User: The target is the THUMP domain-containing protein from Candidatus Bathyarchaeota archaeon RBG_16_57_9.

Target sequence, possibly one domain: MIGLISCESELKRLIGDTGTVSSFVGGFEINVLDGELFPWEIVLEVLLALPHEVWVKRFEGSLVIKTKPPGF

Starting nanobody, numbered sequentially along the chain: EVQLVESGGGLVQAGGSLRLSCAASGFSIDDSIAYWYRQAPGKEREWVAAIITEEDTFYADSVKGRFTISRDNSKNTVYLQMNSLKPEDTAVYYCNVLPYVDGTLGPGYWGQGTQVTVSS

Predicted starting complex, target first:
Amino acid sequence: MIGLISCESELKRLIGDTGTVSSFVGGFEINVLDGELFPWEIVLEVLLALPHEVWVKRFEGSLVIKTKPPGF
Amino acid sequence: EVQLVESGGGLVQAGGSLRLSCAASGFSIDDSIAYWYRQAPGKEREWVAAIITEEDTFYADSVKGRFTISRDNSKNTVYLQMNSLKPEDTAVYYCNVLPYVDGTLGPGYWGQGTQVTVSS
């Protein structure tokens, strides 16, 4: 298994019930369900280590973290 | 050169207030994500507050209702307003700022810490 699958599994374990993780072509979308319990520092550290582009924005009243590899 | 400098710590009586500052130079804090942490002697570093967007701030249960995180973009500074201080709040306080660089979130920077001591 390649590191992307391992990364998704680790993110799901860290996030637990505080959010959801979905993968796209090369990237992730993370919906934050409980911002107070969400492990912001650890999640952002993991995502930034992938050298992905990372954004956090509000979508329909919820915070969403998006990532993708550079150039997609 | 990039720097974050914390200030505003000191000795204060229980029930008092302090405002901590985390001044950034060498990068812009506009829209940045920021955290405050604290560490008391012999204890693990503890998350205290986070500002994710100007509308989305989050707090540890131990400080909720007493502490407020904010940003002042015109001064390139992140703040932590601490009210109703307790001896249990005694710690070194650190800020951590993740700026946006060219529209995407960049690596975080840490300050050196500022001591807060709350006497009973």

All structures and binding outcomes here come from computation rather than experiment.

The first design is Phe58Ser + Gly103Asp in the binder. How does it fare?

Reply: Phe58 in CDR2 rests against target Gly35, Glu36, Trp40 and Leu63, while the backbone of Gly103 in CDR3 hydrogen-bonds to target Trp55. Predicted affinity decreases sharply. No reliable binding arrangement emerges, and either the lost ring or the loss of glycine's flexibility could be responsible.

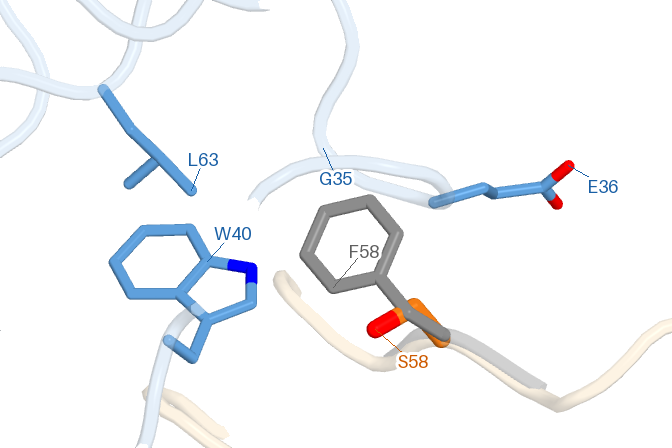
Phe58Ser overlaid on the earlier pose, with the old side chain gray, the new one orange, and target Gly35, Glu36, Trp40 and Leu63 blue. Here and below, any dashes link polar atoms that lie close in one sampled model; the discussion ignores those that don't recur across predictions.

User: What about Ile52Thr + Leu105Tyr?

Reply: Ile52 in CDR2 touches target Trp40 and Leu63. Leu105 in CDR3 meets target Leu44 and Val54, sharing a backbone hydrogen bond with the latter. The design ranks far lower and cannot be placed confidently. Both mutations bring hydroxyls to greasy surfaces, a possible mismatch.

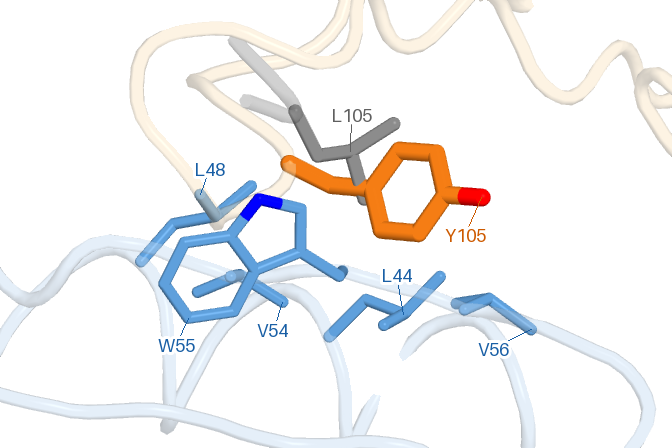
Leu105Tyr on the earlier pose, near target Leu44, Leu48 and Val54.

User: And Tyr100Ser?

Reply: Tyr100 in CDR3 hydrogen-bonds to the backbone of target Val56. The mutant is inferior by the score. Serine, probably too short to reach, makes no lasting contact, and a new hydrogen bond from binder Thr104 to target Trp55 does not compensate.

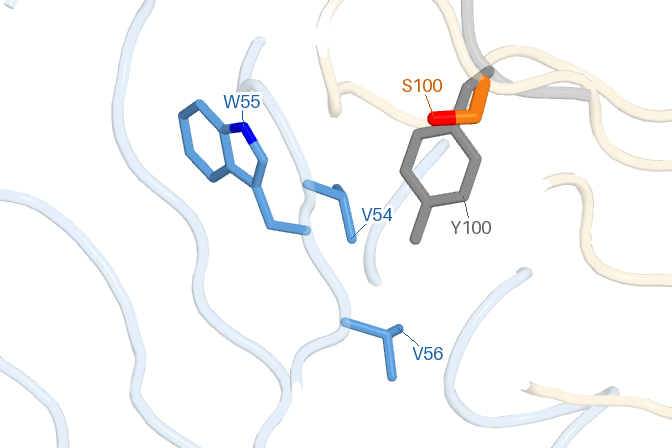
Tyr100Ser beside target Val54, Trp55 and Val56.

User: What does Leu105Trp do?

Reply: It replaces the leucine lying against target Leu44 and Val54. Predicted affinity decreases greatly, leaving no dependable pose. Tryptophan is also hydrophobic, so its bulk or shape is the likely problem.

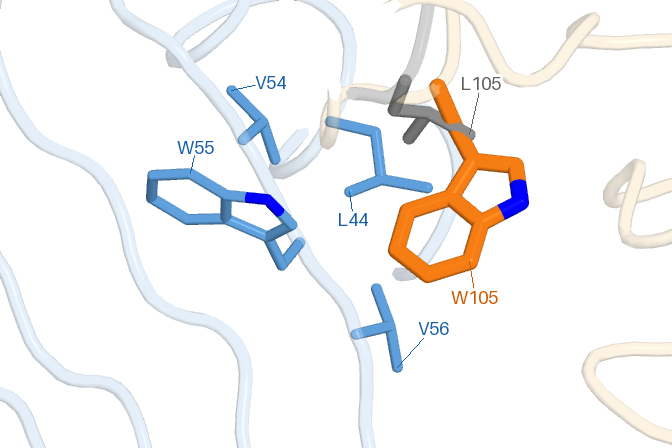
Leu105Trp on the earlier pose, near target Leu44, Val54, Trp55 and Val56.

User: How about Asp56Glu + Leu105Tyr?

Reply: Asp56 in CDR2 forms a salt bridge with target Arg58 and touches Leu63, while binder Leu105 contacts target Leu44 and Val54. This pair ranks much lower, with its placement unresolved. Tyrosine may crowd the leucine's site, though glutamate's extra length could also matter.

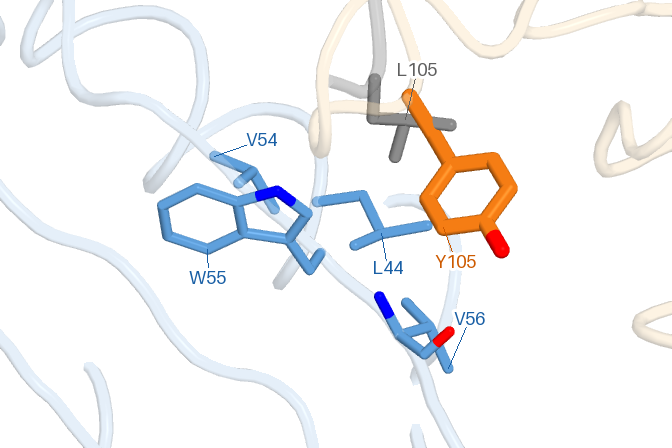
Leu105Tyr on the earlier pose, beside target Leu44 and Val54.

User: What happens with Phe58Pro?

Reply: The original ring spans target Gly35, Glu36, Trp40 and Leu63. By the score, proline is far inferior, and no convincing complex forms. It probably sacrifices that broad packing and may distort the backbone too.

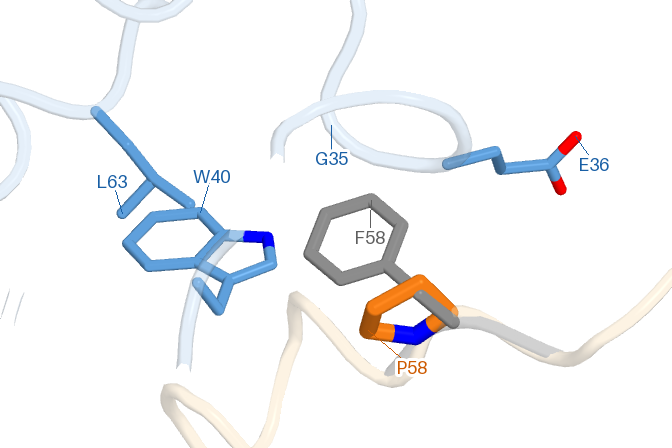
Phe58Pro on the earlier pose, near target Gly35, Glu36, Trp40 and Leu63.

User: And Tyr35Met + Gly106Val?

Reply: Tyr35 in CDR1 leans on target Glu41, and Gly106 in CDR3 grazes target Leu48. The ranking is essentially unchanged, so the starting nanobody remains the best design so far.

The pose shifts: Met35 meets target Leu44 and Leu48, while Val106 has no steady partner. Binder Tyr37, Trp47 and Leu98 gain contacts with target Leu48, Glu41 and Leu47, respectively. These may offset the contacts that binder Phe58, Tyr100 and Thr104 lose with target Glu36, Val56 and Trp55.

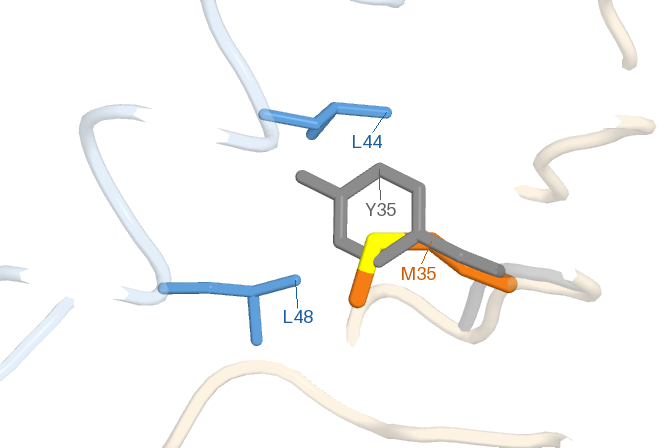
Tyr35Met near target Leu44 and Leu48, with the old binder overlaid on the new pose.

User: What about Leu98Ile + Leu105Tyr?

Reply: Leu98 in CDR3 skims target Leu44 and Leu48, and Leu105 sits against target Leu44 and Val54. Predicted affinity decreases steeply, with no trustworthy pose. Neither mutation is isolated, but the result again fits a poor tolerance for aromatic rings at binder position 105.

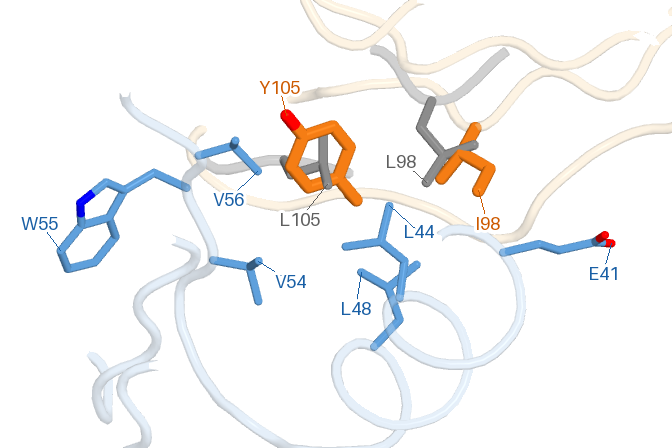
Leu98Ile + Leu105Tyr near target Glu41, Leu44, Leu48 and Val54.

User: How does Asp56Ser do?

Reply: The aspartate pairs with target Arg58 and touches Leu63. Serine ranks far lower, and the binder's position becomes uncertain. A neutral side chain cannot keep the salt bridge, which plausibly contributes.

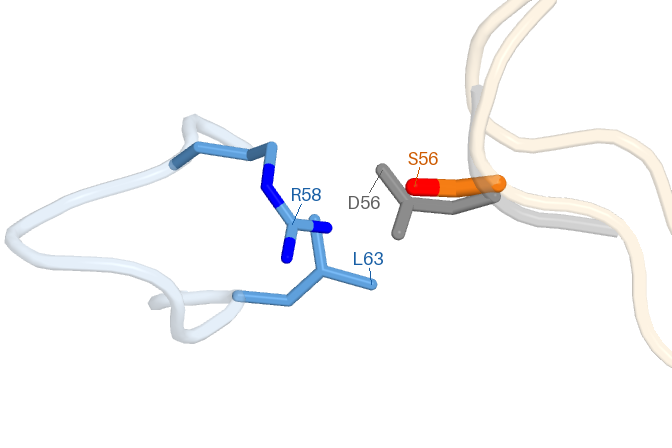
Asp56Ser on the earlier pose, beside target Arg58 and Leu63.

User: And Leu98Asn + Gly106Arg?

Reply: Both original residues lightly brush target Leu48, and Leu98 also grazes target Leu44. Predicted affinity increases, making this the best design so far, and both mutations carry forward. Asn98 and Arg106 still only skim Leu48, and binder Thr104 loses its packing against target Trp55, so the contacts do not explain the gain.

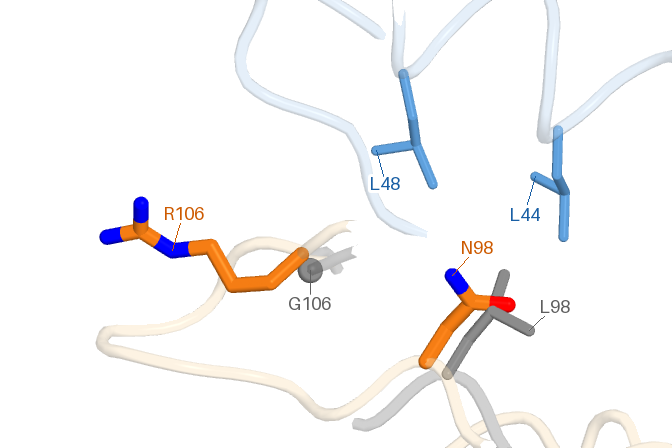
Leu98Asn + Gly106Arg beside target Leu44 and Leu48.

User: On that background, what does Thr104Pro do?

Reply: Thr104 in CDR3 now touches target Glu53 and hydrogen-bonds to the backbone of Val54. The design ranks lower. Proline lies against target Glu53 and Trp55, and binder Leu105 gains contact with target Leu48. Proline cannot donate a hydrogen bond, however, which may outweigh the added packing.

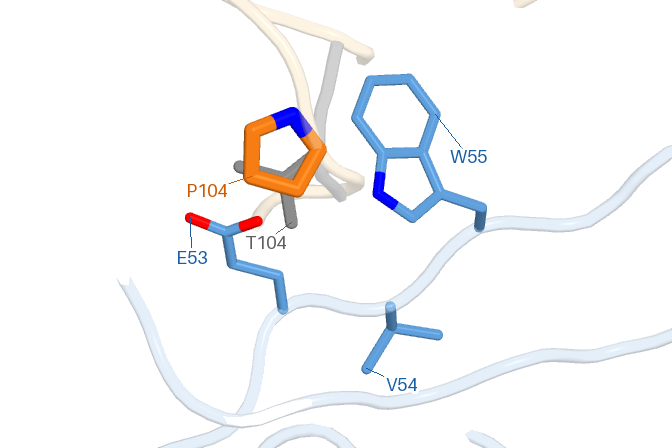
Thr104Pro beside target Glu53, Val54 and Trp55.

User: What about Val101Ile + Thr104Pro?

Reply: Val101 in CDR3 has no stable target contact, while Thr104 engages target Glu53 and Val54. The pair scores about level with the best design so far and is not kept. Pro104 again meets target Glu53 and Trp55, and Ile101 finds no steady partner. Isoleucine seems to offset proline's cost, for reasons the contacts do not reveal.

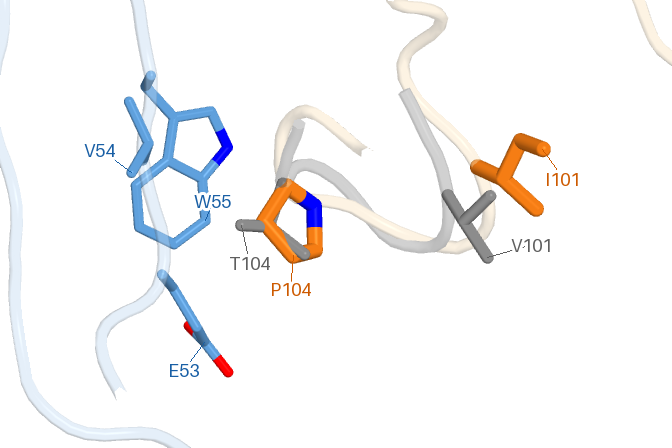
Val101Ile + Thr104Pro with target Glu53, Val54 and Trp55.

User: How does Glu55Gln + Phe58Leu fare?

Reply: Glu55 in CDR2 makes no persistent contact, whereas Phe58 covers target Gly35, Glu36, Trp40 and Leu63. The result is far inferior by the score and lacks a reliable pose. Losing the ring is a likely cause, although removing the charge may contribute.

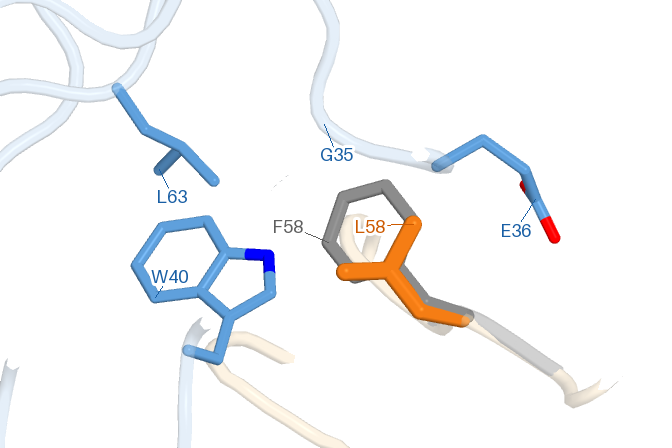
Phe58Leu on the earlier pose, near target Gly35, Glu36, Trp40 and Leu63.

User: And Tyr35Val?

Reply: In the best design so far, Tyr35 touches target Trp40 and Glu41. With valine, predicted affinity decreases. The new side chain holds no steady contact, presumably because it is too short.

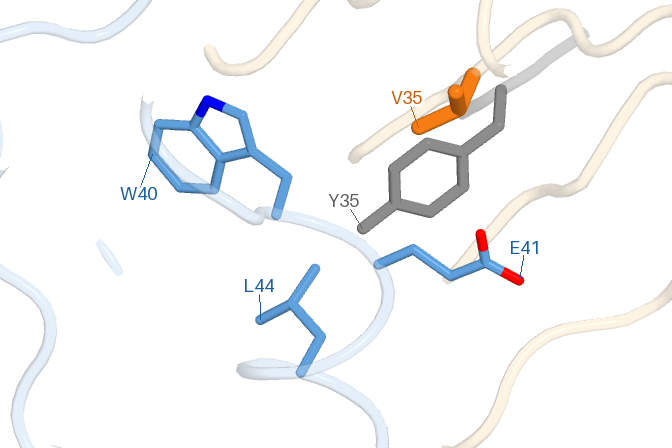
Tyr35Val near target Trp40, Glu41 and Leu44.

User: What happens with Phe58Trp?

Reply: Phenylalanine fits against target Gly35, Glu36, Trp40 and Leu63. Tryptophan ranks much lower and yields no credible placement. Being aromatic is apparently not enough, and the site may need phenylalanine's particular size and shape.

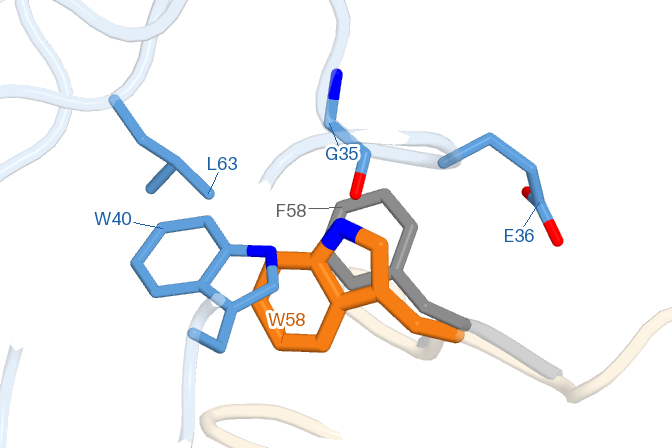
Phe58Trp on the earlier pose, near target Gly35, Glu36, Trp40 and Leu63.

User: How about Asn98Glu + Thr104Lys?

Reply: Asn98 grazes target Leu48, and Thr104 contacts target Glu53 and the Val54 backbone. There is a large decrease in predicted affinity, and the pose is unresolved. Lysine might forfeit threonine's hydrogen bond, or glutamate might sit poorly beside a hydrophobic patch.

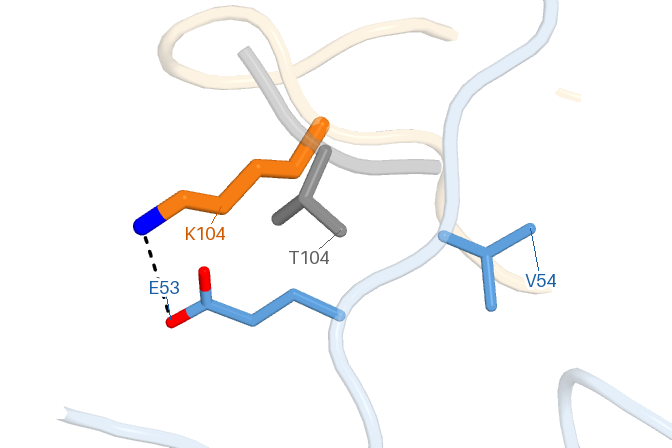
Thr104Lys beside target Glu53 and Val54.

User: What about Tyr35Arg + Asp56Ile?

Reply: Tyr35 meets target Trp40 and Glu41, while Asp56, in this background, simply rests against target Leu63. The design is much inferior by the score, with no dependable complex. Either mutation could be responsible, since one removes a ring and the other an acid.

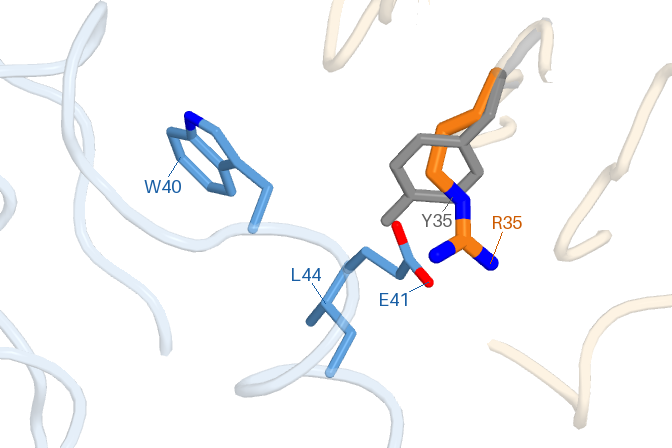
Tyr35Arg on the earlier pose, near target Trp40, Glu41 and Leu44.

User: And Tyr35Arg alone?

Reply: The tyrosine again starts against target Trp40 and Glu41. This design ranks higher and becomes the best design so far. Arg35 lies against Glu41, while binder Phe58 loses contact with target Trp40. A long, positive side chain plausibly suits that acidic neighbor, though no salt bridge is modelled between them. This points to Asp56Ile as the liability in the previous pair.

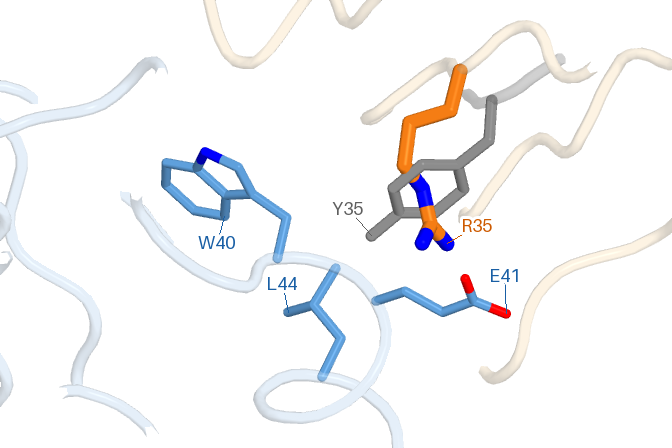
Tyr35Arg near target Trp40, Glu41 and Leu44.

User: Which design is best overall?

Reply: It is Tyr35Arg + Leu98Asn + Gly106Arg, which ranks far higher than the start and has a moderately confident predicted interface.

Its sequence: EVQLVESGGGLVQAGGSLRLSCAASGFSIDDSIARWYRQAPGKEREWVAAIITEEDTFYADSVKGRFTISRDNSKNTVYLQMNSLKPEDTAVYYCNVNPYVDGTLRPGYWGQGTQVTVSS

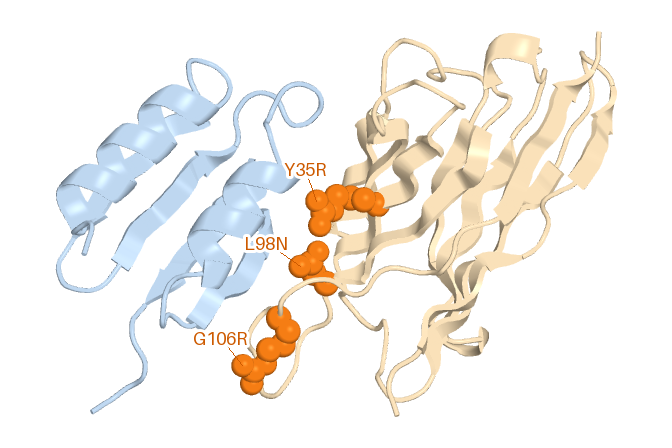
The whole final complex, with the target pale blue, the binder pale orange and the mutated side chains as orange spheres.

User: What does this target want from a binder?

Reply: The predictions favor closely fitted hydrophobic side chains with complementary charges around them. Binder Ile33 meets target Leu44, Ile52 meets target Trp40 and Leu63, and Phe58 covers target Gly35, Glu36 and Leu63. In CDR3, Tyr100, Thr104 and Leu105 follow the target strand from Glu53 to Val56, hydrogen-bonding to its backbone.

Target Glu41 is surrounded by binder Arg35, a hydrogen bond from framework Tyr37 and a salt bridge from framework Arg45. Target Glu36 pairs with binder Lys64 and the Tyr59 backbone, while target Arg58 pairs with binder Glu55 and Asp56.

In the binder, the predictions favor keeping phenylalanine at 58, leucine at 105, aspartate at 56, tyrosine at 100 and, less strictly, threonine at 104. They also favor arginine at 35, and Asn98 with Arg106 as a pair whose benefit is unexplained. They disfavor aromatic bulk at 105, smaller or larger replacements at 58, neutral residues at 56, and short side chains at 35 or 100.